Biochemist: What surface does this nanobody cover on our target, a putative thiamin/hydroxymethyl pyrimidine-binding YkoF domain protein from Prolixibacteraceae?

The target sequence is MQVAVEISLYPLSDDFEKPVDTFLSLLANNPTIEVEPGKMSSIISGELADIMQALSQAMEEVFAQSPAVFNLKISNCCPV

The starting nanobody is QVQLVESGGGSVQAGGSLRLSCAASGSTSSLYLLGWFRQAPGKEREGVAALLSFSDNTYYANSVKGRFTVSLDNAKNTVYLQMNSLKPEDTALYYCAAARRFGRNNLDPDSYDYWGQGTQVTVSA

Co-folded model of the target and the binder:
Amino acid sequence: MQVAVEISLYPLSDDFEKPVDTFLSLLANNPTIEVEPGKMSSIISGELADIMQALSQAMEEVFAQSPAVFNLKISNCCPV
Amino acid sequence: QVQLVESGGGSVQAGGSLRLSCAASGSTSSLYLLGWFRQAPGKEREGVAALLSFSDNTYYANSVKGRFTVSLDNAKNTVYLQMNSLKPEDTALYYCAAARRFGRNNLDPDSYDYWGQGTQVTVSA
Repeated sequence: MQVAVEISLYPLSDDFEKPVDTFLSLLANNPTIEVEPGKMSSIISGELADIMQALSQAMEEVFAQSPAVFNLKISNCCPV
Repeated sequence: QVQLVESGGGSVQAGGSLRLSCAASGSTSSLYLLGWFRQAPGKEREGVAALLSFSDNTYYANSVKGRFTVSLDNAKNTVYLQMNSLKPEDTALYYCAAARRFGRNNLDPDSYDYWGQGTQVTVSA
């Protein structure tokens, strides 16, 4: 099932940039998904199962390094 | 607007080295995927090397691994391709390319939005 996910990462530490860079780097290891980073959030496109597996792995690593909040919106209707 | 300008091409004998440069200008802050492609006469454009501007991730075609190195100077908005141990088979028009997204095959031309004009590399036997 193809979906689009909008995800925002809110680091709760003083170093905001490192958790974001770590997150994007981990997503980049997943060739079955496409990531378009934005200023306030990222758009991720692909198979729902692949996206959720990629997010689970990346979130684990971010949480191991610092406290953070993720906000997700998931749609089966692709934005243009 | 994004403009990519390649330079550093030329002629060299087999076994030699060249360094290509790609200067990026315009709205460059959101170019997350940067790559080098090449097209030899009678062949399709193929991915050579790529990197992510926000990490140490790099990608290389098997034919150039160990010989070519892609790098980025963020202060100059310039992507480099160091080509060592050049072979006649490396003769091609080399293109710099960029994208605001990543994840699908990062050496696939269809993943890239912006393209340079190309610089010719010729390797004689």

Structural biologist: It covers a helix carrying Leu24, Ser25, Ala28 and Asn29, the following loop, and a strand from Glu34 to Pro37. The binder's Phe102 lies across helix and strand, pairing its backbone with the target's Val35. Numbering is sequential along each chain, with no antibody scheme. All structures and effects here come from computation, not experiment.

Biochemist: Does S55G increase binding, decrease it or leave it unchanged?

Structural biologist: Unchanged, by prediction. Ser55 in CDR2 only grazes the target's Ser25, and glycine does likewise, so the side chain seems to contribute little here. The starting design remains our reference, the best so far, on which each new design is built.

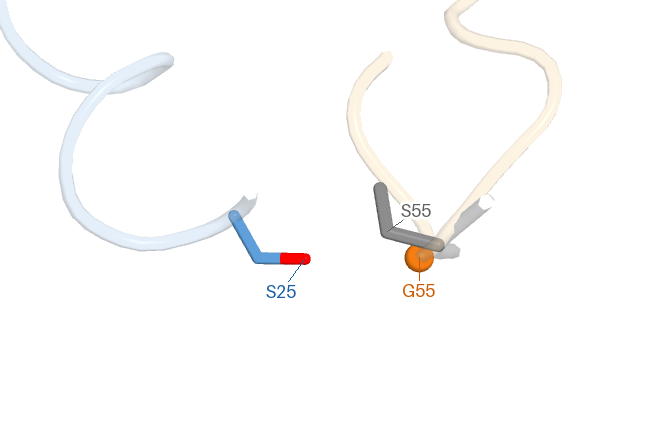
S55G beside the target's Ser25, with the old side chain gray, the new one orange and target residues blue. Throughout, dashed lines are the polar contacts of just the one model drawn; only those that persist from model to model count as bonds in the text.

Biochemist: Will the target be bound less tightly after R104K?

Structural biologist: No, about equally tightly in the prediction, so we keep arginine. Arg104 in CDR3 makes a backbone-to-backbone hydrogen bond with the target's Ile33. Lysine could do that too, but its design has no reliable pose to check.

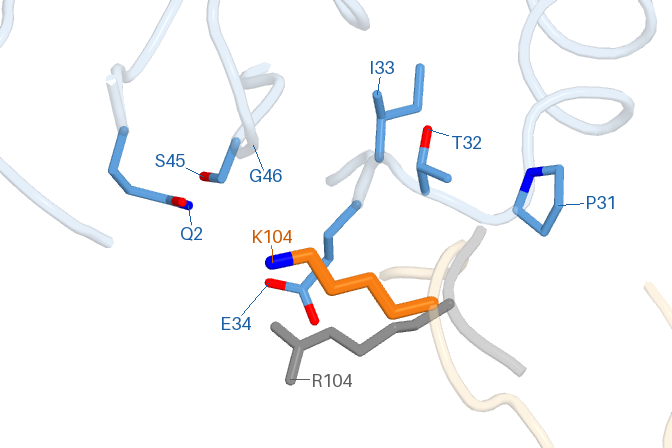
R104K with the target's Pro31 to Glu34 among the residues drawn.

Biochemist: Does N106L make a better or a worse binder?

Structural biologist: Neither; it is predicted to stay comparable and is not kept. Asn106 in CDR3 has no consistent target contact to lose, and the leucine design cannot be placed with confidence.

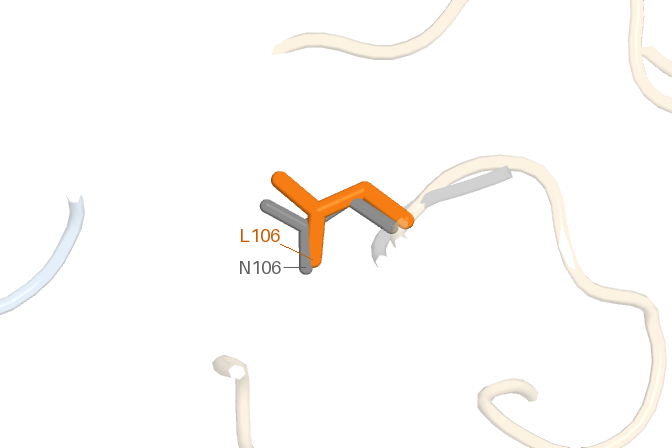
N106L, with no target residue near enough to be drawn.

Biochemist: What happens to binding in the G103A design?

Structural biologist: It likely goes down. Gly103 in CDR3 skims the target's Asn30, Pro31 and Ile33. The alanine pose is uncertain, but even a methyl group may crowd this spot or restrict a backbone bend that glycine allows.

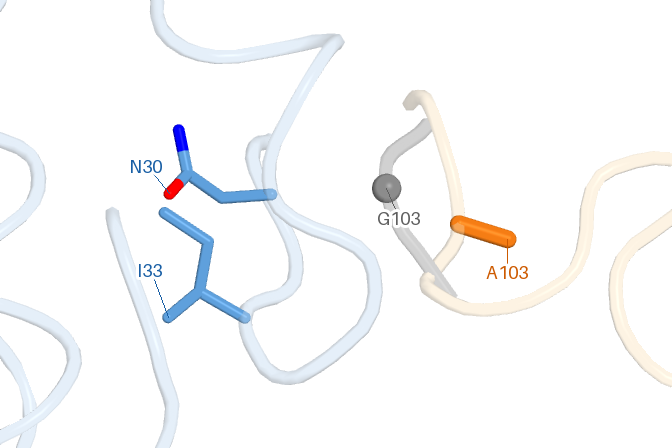
G103A laid onto the reference pose, near the target's Asn30 and Ile33.

Biochemist: Good or bad for binding: G103R?

Structural biologist: Bad, as predicted here, and again without a dependable pose. Arginine might have reached the target's acidic Glu34, yet both a small and a long replacement fare worse, suggesting that this position needs glycine's compactness or flexibility.

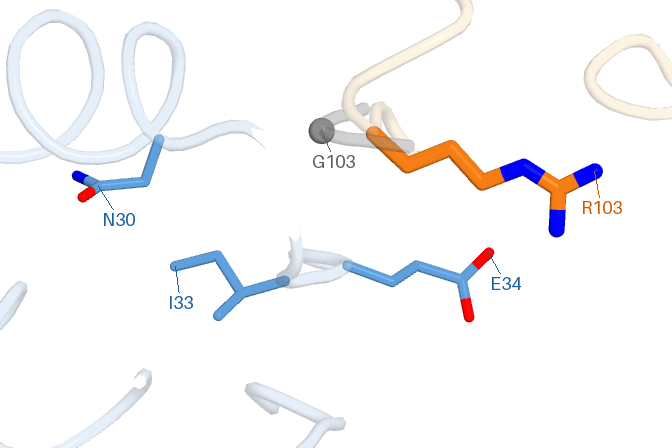
G103R near the target's Asn30, Ile33 and Glu34.

Biochemist: How would you classify the effect of R104P on binding?

Structural biologist: Increased, in the model, making this the new reference. Proline has no backbone NH, and the hydrogen bond to the target's Ile33 disappears, while the ring packs against Glu34. The binder's Arg101 also loses its packing and salt bridge with Glu34. I infer that a stiffer, snugly fitting loop outweighs those losses.

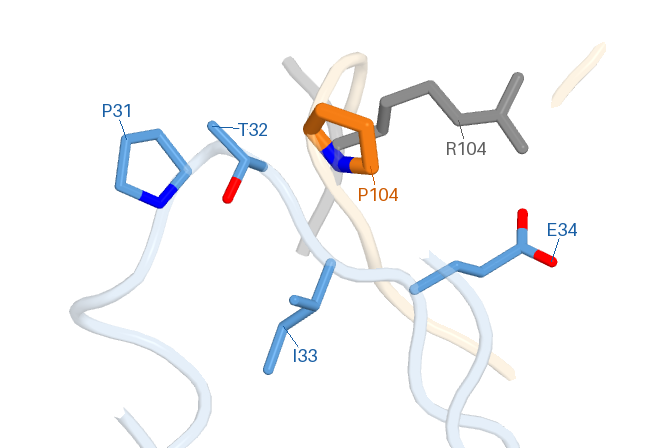
R104P alongside the target's Pro31, Thr32, Ile33 and Glu34.

Biochemist: Is the target held less tightly after L52K+R101Y+G103D?

Structural biologist: Yes, much less tightly, the prediction says. In the reference, Leu52 in CDR2 brushes the target's Ala28, Arg101 rests on Glu36, and Gly103 lies near Ile33 and Glu34. No trustworthy pose emerges. Removing a positive charge and adding a negative one beside two glutamates looks unfavorable, but the three edits cannot be separated.

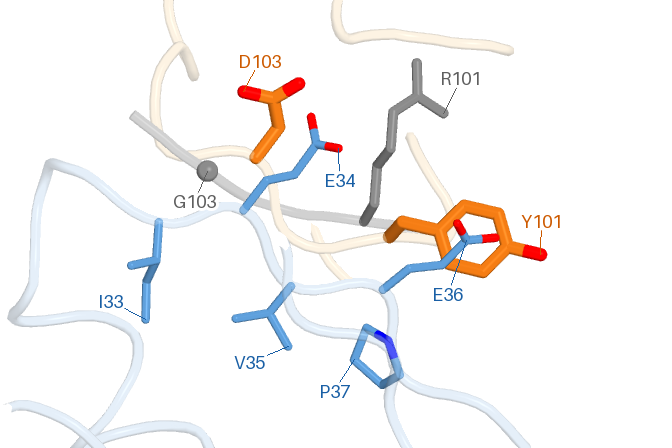
R101Y+G103D laid onto the reference pose, beside the target's Ile33 to Pro37.

Biochemist: Is the binder better or worse with Y32N?

Structural biologist: Better, by prediction, so Asn32 joins Pro104 in the reference. This CDR1 position packs against the target's Pro37 with either side chain. Elsewhere, the binder's Ser55 now packs on Ser25, Arg101 on Glu34 and Pro104 on Pro31. The smaller residue may let the other loops settle closer.

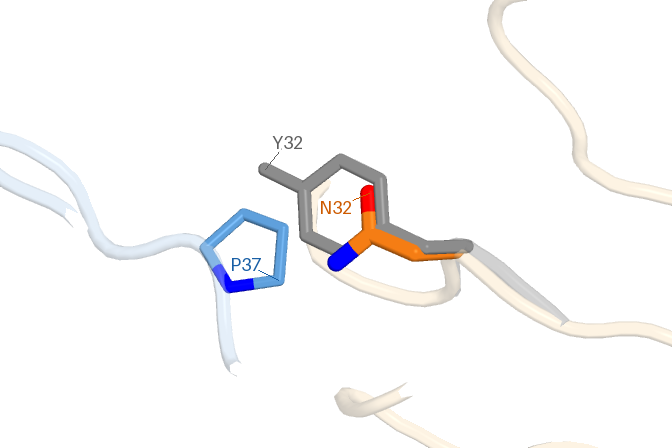
Y32N next to the target's Pro37.

Biochemist: Where does binding go with Y59L?

Structural biologist: It likely goes down. Tyr59 in CDR2 just reaches the target's Ala28, whereas leucine makes no lasting contact. The binder's Ser55 also loses its packing on Ser25, and Pro104 on Thr32 and Ile33. The aromatic ring may help seat the binder despite its light touch.

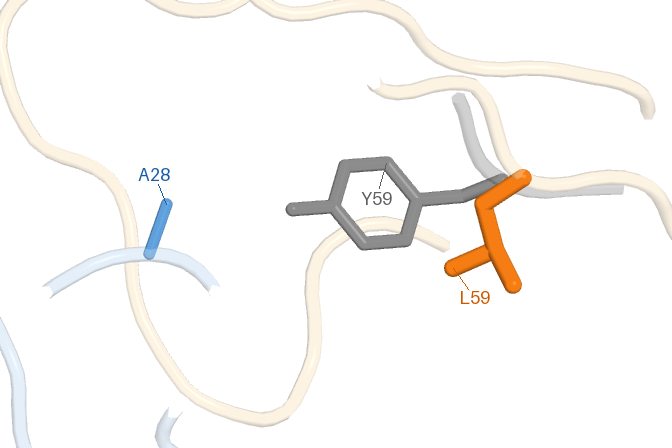
Y59L near the target's Ala28.

Biochemist: Is F54H+N57H+G103S good or bad for binding?

Structural biologist: Very bad, according to the prediction, with no reliable pose. In the reference's CDR2, Phe54 packs against the target's Asp21 and Leu24, and Asn57 hydrogen-bonds to Asn29. Histidines could disturb both contacts, and Gly103 is replaced too, so no single edit can be blamed.

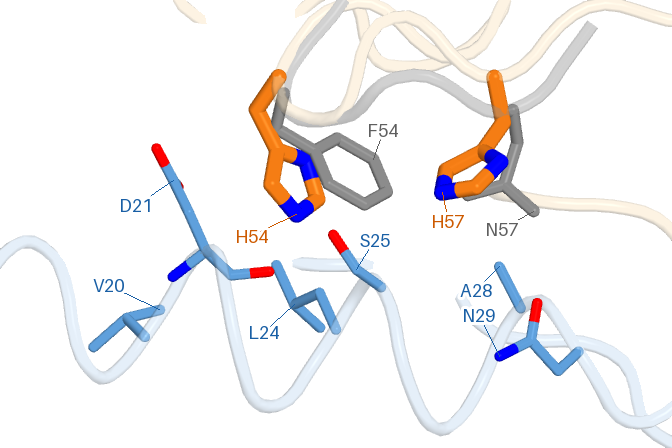
F54H+N57H laid onto the reference pose, with target residues including Asp21, Leu24 and Asn29.

Biochemist: Is binding increased, decreased or unchanged by S55A?

Structural biologist: Decreased, as computed, so serine stays. Alanine packs on the target's Ser25 just as serine does. The binder's Asn57 even gains hydrogen bonds to the side chain and backbone of Ser25, and Tyr59 gains one to the backbone of Ala28. These contacts do not explain the decline.

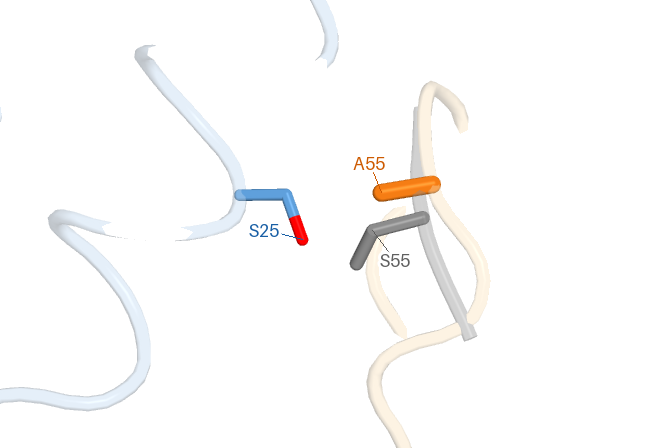
S55A beside the target's Ser25.

Biochemist: Will the target be bound less tightly after F102Y?

Structural biologist: Yes, far less tightly in the model. Tyrosine keeps phenylalanine's packing on the target's Ala28, Val35 and Pro37, along with the backbone bond to Val35. Its hydroxyl adds a hydrogen bond to the backbone of Leu24, while the binder's Pro104 loses its packing on Ile33. Burying a polar group in this hydrophobic patch probably costs more than the new bond returns.

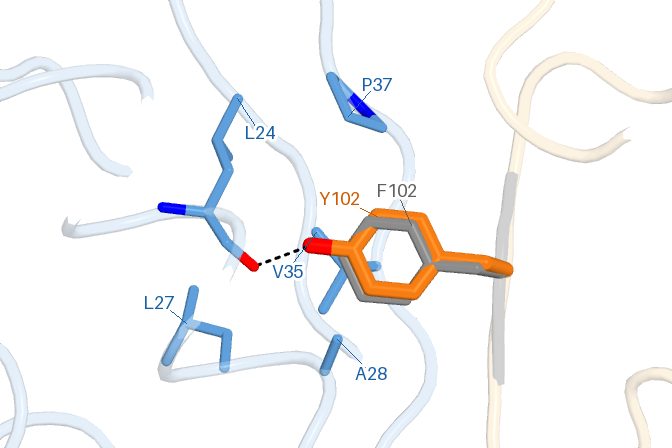
F102Y among the target's Leu24, Leu27, Ala28, Val35 and Pro37.

Biochemist: Does P104L give a better or a worse binder?

Structural biologist: A much worse one is predicted. Pro104 now nestles against the target's Pro31, Thr32, Ile33 and Glu34, while the leucine design has no convincing pose. Hydrophobicity alone seems insufficient; proline's compact ring and constrained backbone probably matter.

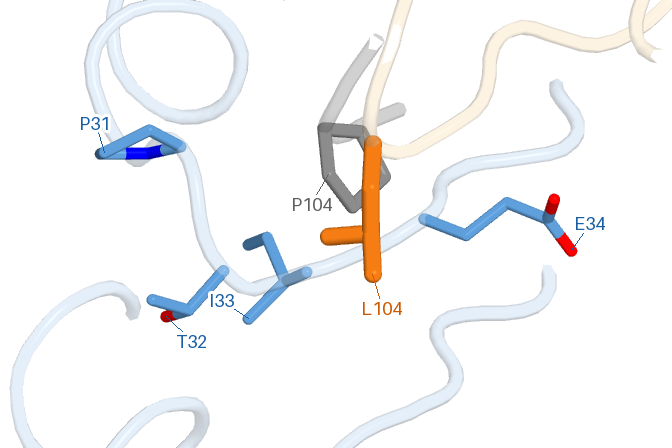
P104L laid onto the reference pose, beside the target's Pro31 to Glu34.

Biochemist: What happens to binding with P104R?

Structural biologist: It likely drops. Restoring the original arginine leaves only glancing contact with the four target residues that proline packs against. That supports a preference for shape over charge here, even with Glu34 nearby.

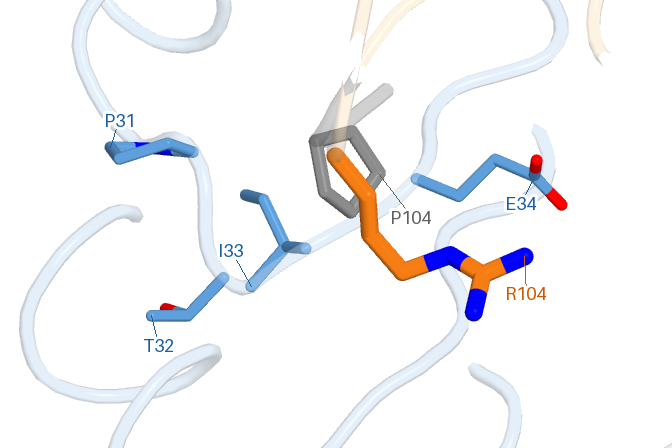
P104R alongside the target's Pro31 to Glu34.

Biochemist: Good or bad for binding: F54Y?

Structural biologist: Very bad, by prediction. Phe54 lies against the target's Asp21 and Leu24, and the tyrosine design cannot be positioned reliably. Its extra hydroxyl may lack room or be costly to bury, though that is only an inference.

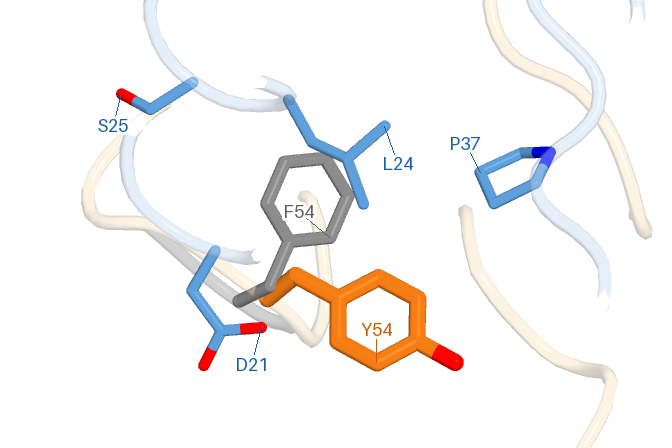
F54Y near the target's Asp21, Leu24, Ser25 and Pro37.

Biochemist: How would you classify binding after Y59K+R100G+G103L?

Structural biologist: Greatly decreased in the prediction, with the pose uncertain. In the reference, Tyr59 grazes the target's Ala28, Arg100 in CDR3 grazes Glu36 and Pro37, and Gly103 grazes Ile33 and Glu34. The design loses an aromatic ring, a charge near an acid and the glycine at 103, and any of these could contribute.

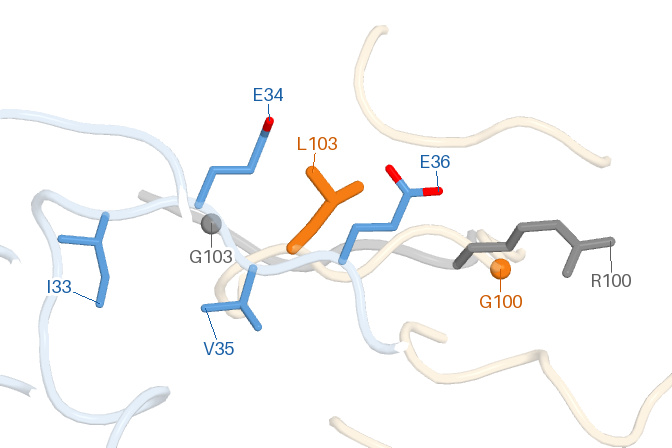
R100G+G103L laid onto the reference pose, beside the target's Ile33 to Glu36.

Biochemist: Does N32Y+R101M+F102E loosen the hold on the target?

Structural biologist: Yes, a large loss is predicted, and no credible pose. The edits replace Asn32 at the target's Pro37, Arg101 at Glu34 and Glu36, and Phe102 at Ala28, Val35 and Pro37. Glutamate seems poorly suited to a hydrophobic patch bordered by acids, but its share of the loss is unknown.

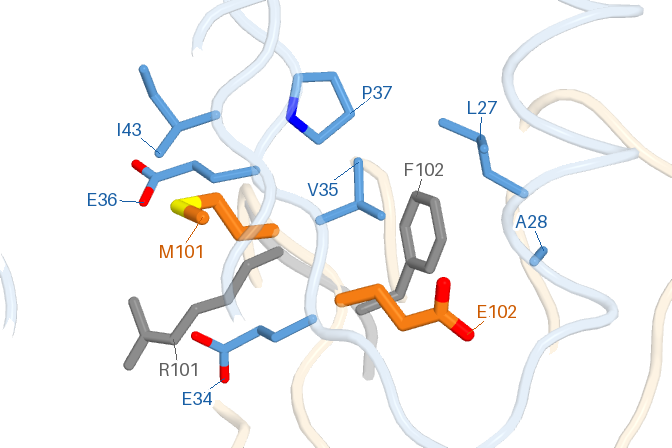
R101M+F102E laid onto the reference pose, with target residues including Ala28 and Glu34 to Pro37.

Biochemist: Better or worse with S55A+Y59W+S111R?

Structural biologist: Far better, as modelled, and all three edits enter the reference. Trp59 packs on the target's Ala28, which tyrosine only brushed. Arg111 in CDR3 forms a salt bridge with Glu34, where serine had no stable contact, although the binder's Arg101 loses its packing there. Ala55 still rests on Ser25, and the binder's Asn57 gains packing and hydrogen bonds with that serine. Since S55A alone fares worse, the gain plausibly comes from the larger ring, the new charge or the combination.

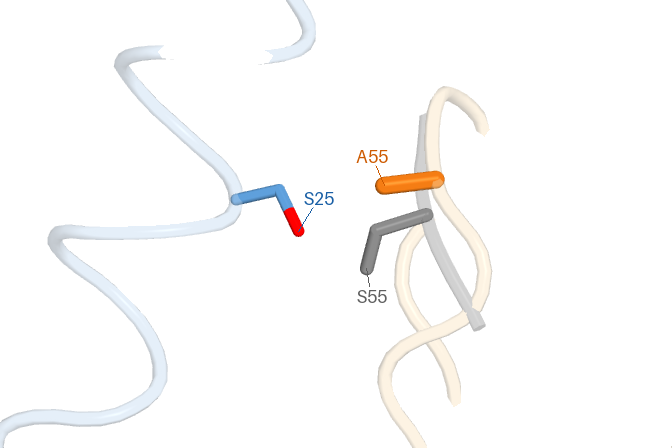
S55A, one edit of the three, beside the target's Ser25.

Biochemist: What happens to binding in the F54I design?

Structural biologist: It likely goes down, so phenylalanine stays. Isoleucine keeps the contact with the target's Leu24 but trades Asp21 for Pro37. The binder's Asn32 gains a hydrogen bond to the backbone of Pro37, Asn57 packs on Ala28, and Phe102 on Leu27. Those gains do not account for the result; perhaps a flat ring covers the helix better than a branched chain.

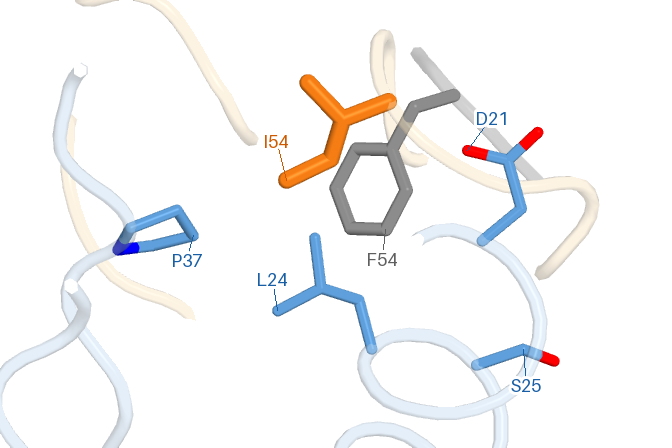
F54I among the target's Asp21, Leu24, Ser25 and Pro37.

Biochemist: Which design is best overall?

Structural biologist: The one carrying Y32N+S55A+Y59W+R104P+S111R. It is predicted to bind far better than the starting design, with a confidently modelled interface.

Its sequence is QVQLVESGGGSVQAGGSLRLSCAASGSTSSLNLLGWFRQAPGKEREGVAALLSFADNTWYANSVKGRFTVSLDNAKNTVYLQMNSLKPEDTALYYCAAARRFGPNNLDPDRYDYWGQGTQVTVSA

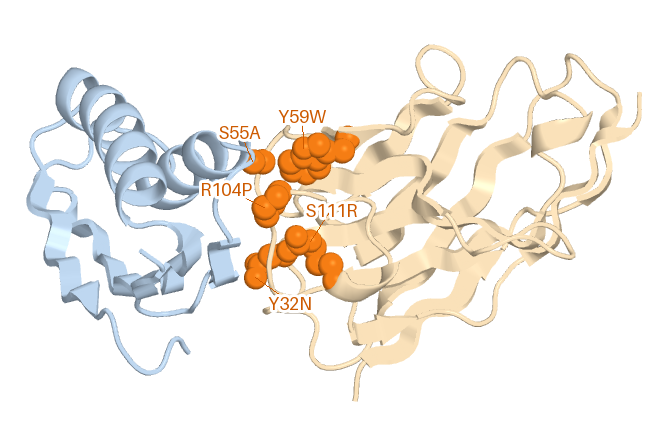
The final complex, with the target pale blue, the binder pale orange and side chains that differ from the start as orange spheres.

Biochemist: So what does this target want from a binder?

Structural biologist: The predictions favor phenylalanine at binder position 102, covering the target's Ala28, Val35 and Pro37 and pairing backbones with Val35, and another at 54, against Asp21 and Leu24. Along the helix, Asn57 supplies hydrogen bonds to Ser25 and Asn29, and Trp59 covers Ala28. The acidic strand is met by arginines, with 101 and 111 bridging to Glu34 and 100 to Glu36. Trp59 and Arg111 are supported only as a package with Ala55.

The predictions also favor glycine at 103, proline at 104 against the target's loop, and asparagine over tyrosine at 32. They argue against adding a hydroxyl to either phenylalanine, putting isoleucine at 54 or leucine at 59, giving 103 a side chain, or replacing Pro104. Extra hydrogen bonds alone are no guarantee of better predicted binding on this surface.